# Substitutions in a nanobody against a DUF6894 protein

The starting design is a 122-residue nanobody modelled against a DUF6894 domain-containing protein from Methylobacteriaceae. All structures and binding effects described here are computed, not measured.

Target: MPRYFFDTHDGEFHRDDEGSEQADFEAARKEAMIFLPEVARWEIPKDGDHRSFSVFVRDESGAIVYTGTLTYSGLRLTSAG

Starting design: QVQLVESGGGMVQPGGSLRLSCAASGFTSNIGFMSWVRRAPGKGPEWVSTINQSRGRTYYADSVKGRFTISRDNAKNTLYLQMNSLKPEDTALYYCARYGVGTDDPDAYYYWGQGTQVTVSS

Numbering runs sequentially along each chain and follows no antibody scheme. Residues belong to the binder unless marked as the target's.

The nanobody sits across helices, strand residues and acidic loops. In CDR1, its first binding loop, Ile31 rests on target Phe6 and Phe35, while Phe33 lies against target Glu38, Val39 and Trp42. Trp47, Thr50 and Tyr59 also gather around that tryptophan. In CDR2, Arg55 forms salt bridges with target Asp10 and Glu12, and Arg57 with target Glu43. CDR3 leans on the stretch from target Lys30 to Glu38.

## Ser29 to Asp and Tyr99 to Ile

Q: Would Ser29 to Asp with Tyr99 to Ile disrupt binding to the target?

A: Yes, predicted binding is worse, so the starting design stays. Ser29 hydrogen-bonds to target Glu31, and Tyr99 rests on target Ile34 and Glu38. The candidate cannot be placed reliably. Aspartate may repel the nearby glutamate, but either substitution could be responsible.

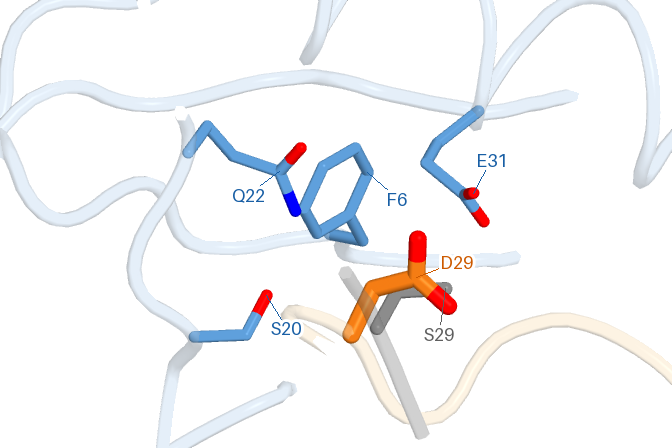
Ser29 to Asp, overlaid on the earlier pose near target Ser20, Gln22 and Glu31, with the old side chain gray, the new one orange and target residues blue. Dashes in these pictures mark polar contacts in a single prediction; only those that persist from model to model count as bonds in the text.

## Asn30 to Thr

Q: Suppose Asn30 to Thr were present. Would the nanobody become a poorer binder?

A: No, it is predicted to be about as good as before, and the substitution is not kept. Asn30 only grazes target Glu18, whereas threonine hydrogen-bonds to target Asp16 and Ser20 and fits against target Glu18 and Gly19. Meanwhile Thr28 loses hydrogen bonds to target Gln22 and Glu31, which may cancel the gain.

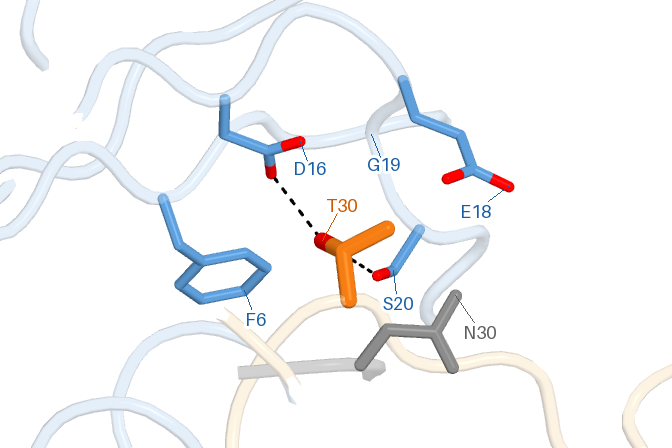
Asn30 to Thr beside target Asp16, Glu18, Gly19 and Ser20.

## Ile31 to Thr

Q: Does Ile31 to Thr weaken or strengthen binding?

A: It weakens predicted binding, so isoleucine stays. Ile31 nestles against target Phe6 and Phe35, and with threonine no dependable pose emerges. A smaller, more polar side chain probably covers these aromatic rings less well.

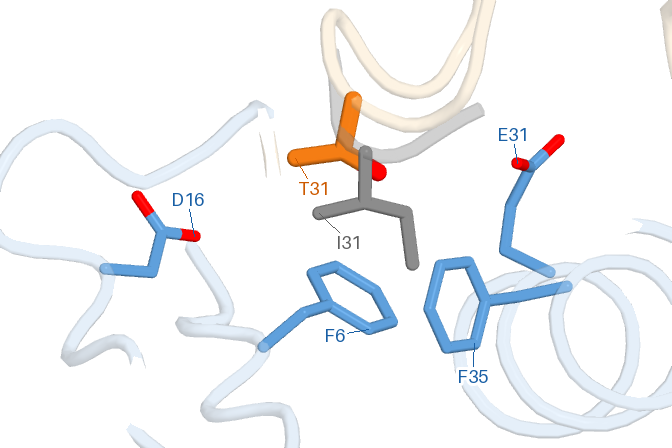
Ile31 to Thr, overlaid on the earlier pose near target Phe6 and Phe35.

## Gly32 to Ala

Q: Is binding better after Gly32 to Ala, or not?

A: Better, by prediction, and this becomes the best design so far. Glycine brushes target Glu38, while alanine has no lasting target contact. Elsewhere, Thr28 gains a hydrogen bond to the backbone of target Glu21, Asn30 gains one to target Asp16, and Arg98 forms a salt bridge with target Glu31, although some other contacts with target Lys30 and Glu31 disappear. Alanine restricts the backbone more than glycine does, so it may help by settling the loop.

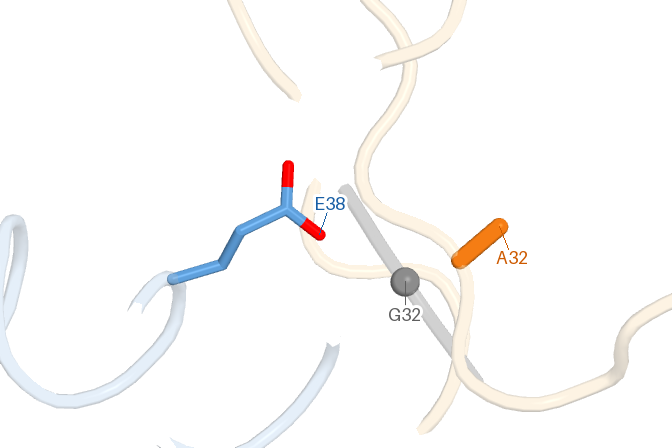
Gly32 to Ala with target Glu38.

## Asn30 to Lys and Tyr59 to Ser

Q: Would Asn30 to Lys with Tyr59 to Ser disrupt binding?

A: Yes, computed binding is far worse, and neither is kept. Asn30 hydrogen-bonds to target Asp16 and the backbone of target Gly19, while Tyr59 lies against target Trp42 and hydrogen-bonds to target Glu43. The candidate's placement is uncertain. Lysine may fit poorly despite its complementary charge, and serine may be too short to replace tyrosine, but their effects cannot be separated.

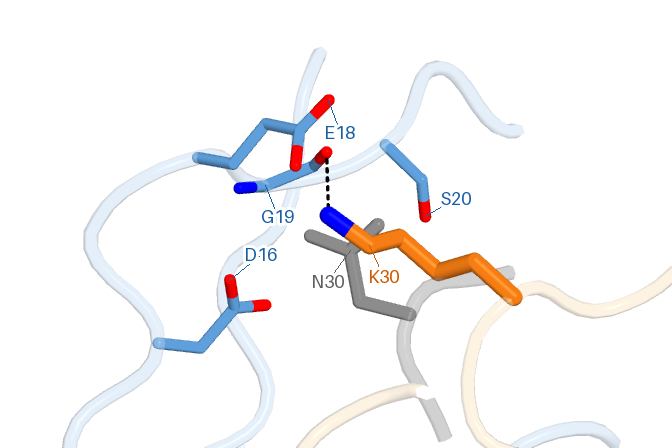
Asn30 to Lys near target Asp16, Glu18, Gly19 and Ser20.

## Asn30 to Thr and Arg57 to Glu

Q: Suppose Asn30 to Thr and Arg57 to Glu were present. Would this be a poorer binder?

A: No, it is modelled as a better one, and both join Ala32. Thr30 retains a hydrogen bond to target Asp16 and adds bonding to target Ser20. Position 57 trades salt bridges with target Asp10 and Glu43 for one with target Lys46, though it now places a negative charge near target Glu43. Asn74 also comes to rest on target Glu18. Thr30 alone made little difference, but that was before Ala32, so neither substitution can take sole credit.

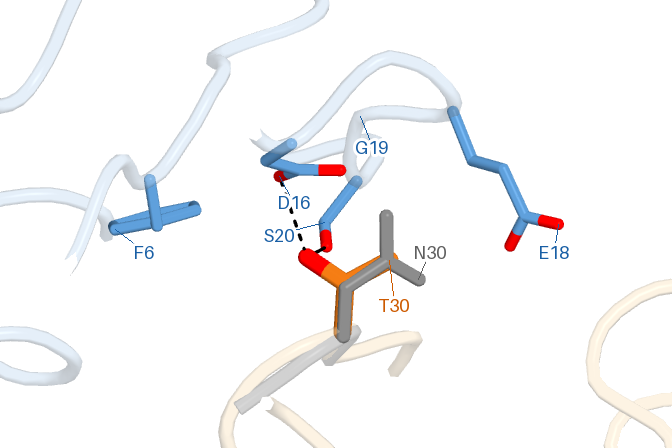
Asn30 to Thr among target Asp16, Glu18, Gly19 and Ser20.

## Ser54 to Ala, Tyr99 to Val and Pro106 to Gly

Q: Do Ser54 to Ala, Tyr99 to Val and Pro106 to Gly weaken or strengthen binding?

A: Neither; predicted binding is steady, and none is adopted. Ser54 hydrogen-bonds to target Thr8 and His14, which alanine merely skims. Valine meets target Glu38 as tyrosine does, and position 106 has no stable target contact either way. The serine's bonds appear dispensable in this combination.

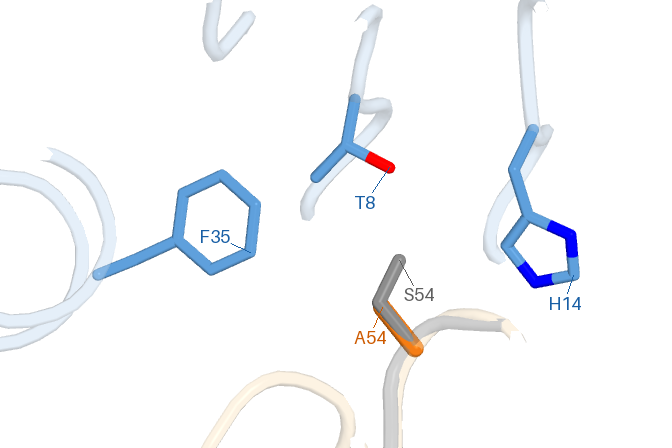
Ser54 to Ala with target Thr8, His14 and Phe35.

## Tyr99 to Val

Q: Is binding better after Tyr99 to Val alone, or not?

A: Not better; it is predicted to be essentially unchanged, so the best design so far stands. Both side chains lie against target Glu38, suggesting that this contact does not need an aromatic ring.

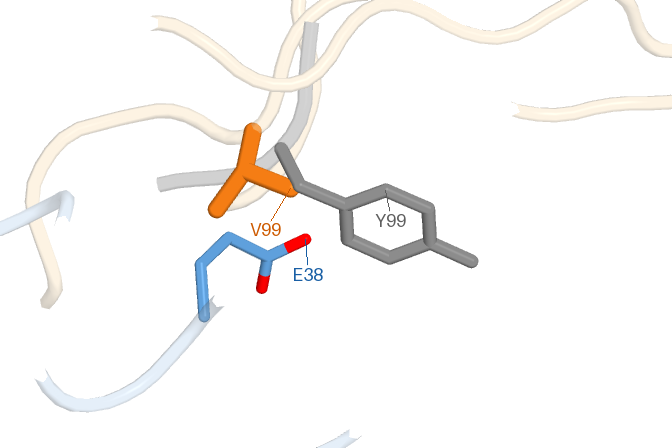
Tyr99 to Val beside target Glu38.

## Pro106 to Gly

Q: Would Pro106 to Gly alone disrupt binding?

A: No, modelled binding looks undisturbed, and the candidate is set aside. Proline makes no persistent target contact, and glycine scarcely reaches target Lys30. Proline's rigidity seems to matter little here.

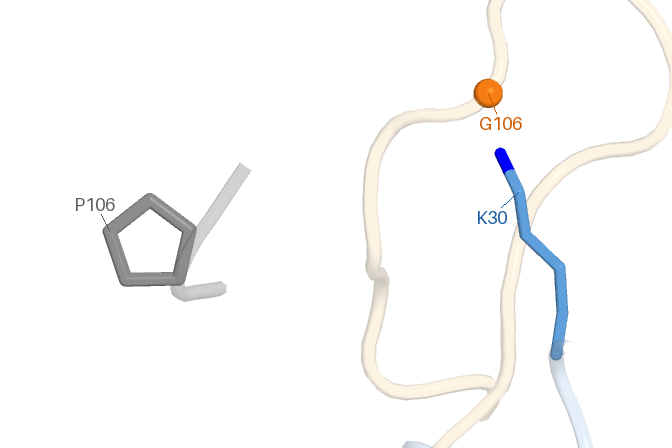
Pro106 to Gly near target Lys30, with the old binder overlaid on the new pose.

## Tyr99 to Val, Pro106 to Gly and Tyr110 to Asp

Q: Suppose Tyr99 to Val, Pro106 to Gly and Tyr110 to Asp came together. Would the binder be poorer?

A: No, it is predicted to be better, and all three are carried forward. Val99 preserves the contact with target Glu38, while positions 106 and 110 have no lasting target contact before or after. The first two substitutions were each neutral alone, which points to Asp110, possibly in concert with them. The contacts do not explain the gain.

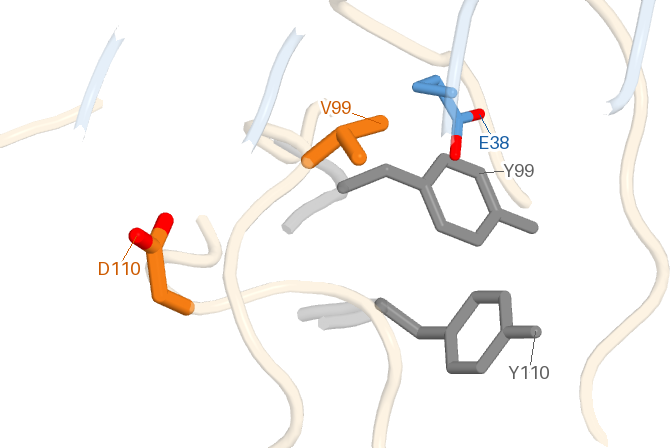
Tyr99 to Val and Tyr110 to Asp, with target Glu38.

## Ala32 to Arg, Ser54 to Thr and Val99 to Ile

Q: Do Ala32 to Arg, Ser54 to Thr and Val99 to Ile weaken or strengthen binding?

A: They weaken it in the prediction, and all are dropped. Where alanine hardly meets target Glu31, arginine forms a salt bridge and also reaches target Ile34. Ile99 keeps the contact with target Glu38. However, position 54 loses its hydrogen bond to target Thr8, and Thr30 no longer presses against target Asp16. The bulky arginine may shift CDR1, though no single cause is isolated. A new salt bridge does not guarantee a better design.

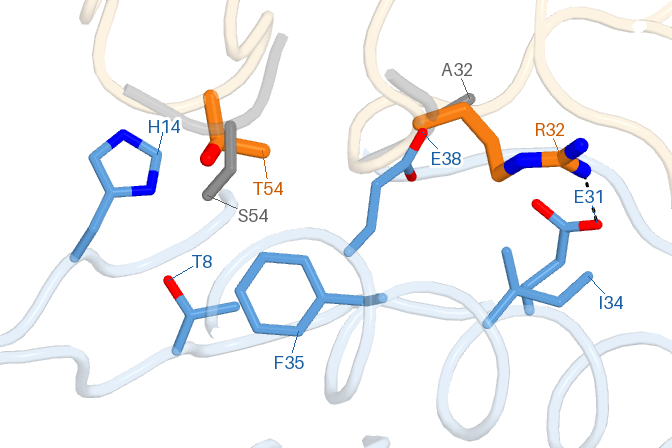
Ser54 to Thr and Ala32 to Arg, with target Thr8, His14, Glu31 and Ile34.

## Thr28 to Tyr and Thr50 to Ala

Q: Is binding better after Thr28 to Tyr and Thr50 to Ala, or not?

A: It is not. Predicted binding is far worse, and both threonines stay. Tyr28 exchanges a hydrogen bond to the backbone of target Glu21 for bonds to target Glu18 and Gln22, and lies against target Ser20. Ala50 still touches target Trp42. These contacts offer no clear reason for so large a decline.

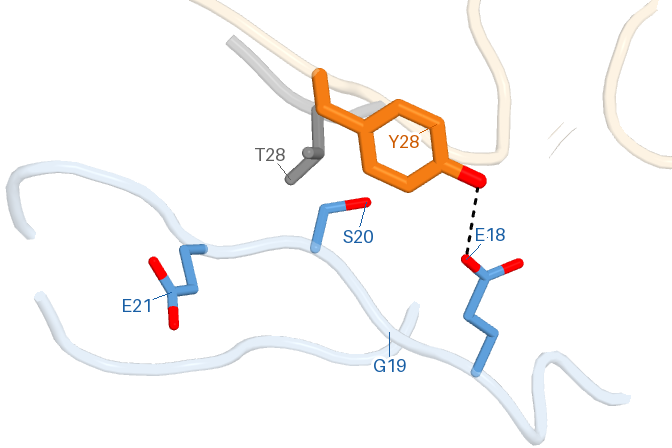
Thr28 to Tyr along target Glu18, Gly19, Ser20 and Glu21.

## Ile31 to Asp

Q: Would Ile31 to Asp disrupt binding?

A: Yes, severely according to the computation, so Ile31 remains. It sits against target Phe6, Glu31 and Phe35, whereas the candidate finds no trustworthy pose. Burying a negative charge among aromatic rings and beside a glutamate is probably costly. Together with the milder loss for threonine, this suggests that the site prefers a hydrophobic side chain.

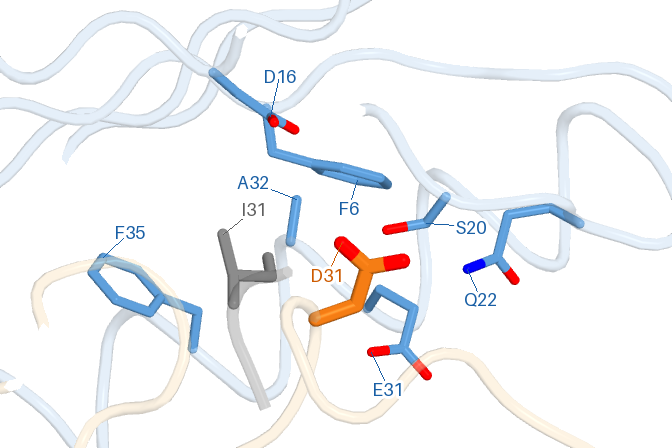
Ile31 to Asp, overlaid on the earlier pose near target Phe6, Glu31 and Phe35.

## Ser29 to Asp and Val101 to Ile

Q: Suppose Ser29 to Asp and Val101 to Ile were present. Would the nanobody become a poorer binder?

A: Yes, a far poorer one is predicted, and neither is kept. Ser29 hydrogen-bonds to target Glu31 and Val101 touches target Ile34, but their replacements cannot be placed with confidence. Both candidates carrying Asp29 fare worse, which fits charge repulsion, although neither tests it alone.

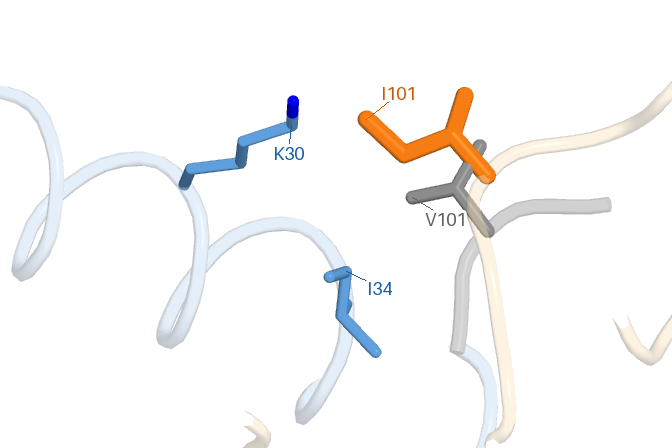
Val101 to Ile near target Lys30 and Ile34.

## Phe33 to Leu and Arg55 to His

Q: Do Phe33 to Leu and Arg55 to His weaken or strengthen binding?

A: They greatly weaken modelled binding and are discarded. Phe33 contacts target Phe35, Glu38, Val39 and Trp42, while Arg55 pairs with target Asp10 and Glu12 and rests on target His14. No reliable arrangement emerges for the candidate. Leucine offers less surface than phenylalanine, and histidine is shorter than arginine and mostly uncharged, so either or both could account for the loss.

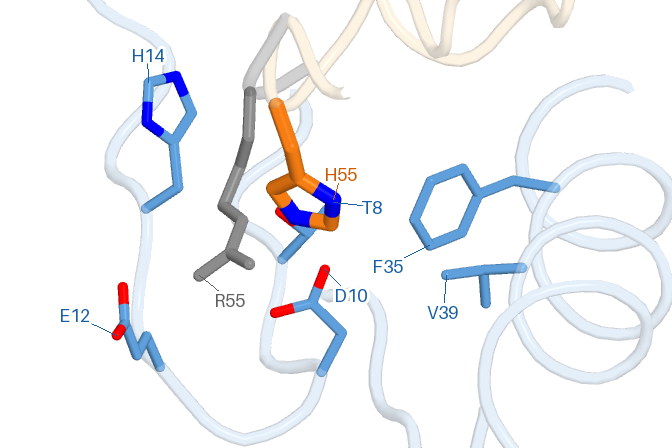
Arg55 to His, overlaid on the earlier pose near target Asp10, Glu12 and His14.

## Thr103 to Pro

Q: Is binding better after Thr103 to Pro, or not?

A: Better, yes, as computed, and proline is kept. Neither residue holds a steady contact with the target. Elsewhere, Ser54 gains contact with target Phe35 and Asn74 hydrogen-bonds to target Glu18, while Val101 leaves target Ile34. Proline may act indirectly by constraining the shape of CDR3.

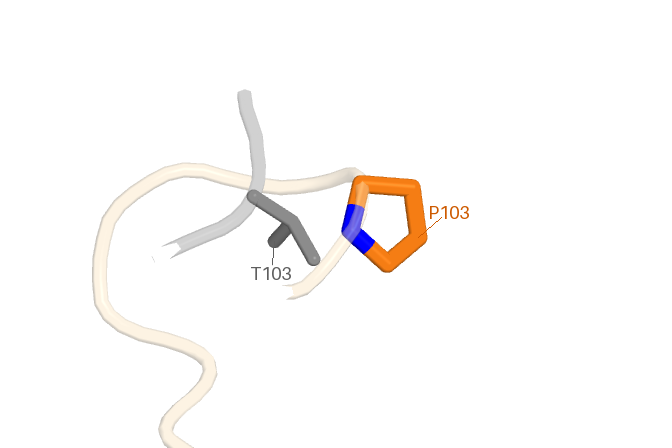
Thr103 to Pro, with no target residue close enough to be drawn.

## The final design and what the target wants

The best design overall carries Asn30 to Thr, Gly32 to Ala, Arg57 to Glu, Tyr99 to Val, Thr103 to Pro, Pro106 to Gly and Tyr110 to Asp. Its predicted binding is far better than the starting design's, with moderate confidence in the modelled interface.

Final design: QVQLVESGGGMVQPGGSLRLSCAASGFTSTIAFMSWVRRAPGKGPEWVSTINQSRGETYYADSVKGRFTISRDNAKNTLYLQMNSLKPEDTALYYCARVGVGPDDGDAYDYWGQGTQVTVSS

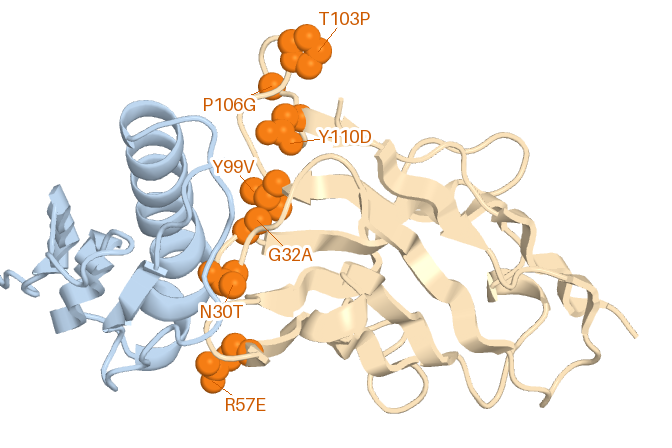
The whole final complex, with the target pale blue, the binder pale orange and side chains that differ from the start as orange spheres.

The predictions favor a hydrophobic center, with Ile31 on target Phe6 and Phe35, and the aromatic Phe33, Trp47 and Tyr59 joining Thr50 around target Trp42. Beside it, they favor small hydrogen-bonding side chains at positions 28 to 30, and arginines at 55 and 98 facing target Asp10, Glu12 and Glu31. Among these, the case for Ile31 is the most direct, since the rest depends largely on contacts or combined substitutions.

They also favor alanine at 32 and proline at 103, probably for loop shape, while valine suffices at 99. Although the target site is acidic, Glu57 and Asp110 both arrive in improved candidates, so charge is best judged locally. The predictions argue against polar or charged residues at 31 and, less directly, against aspartate at 29, bulky residues at 28, 30 or 32, and smaller side chains at 33, 50, 55 or 59.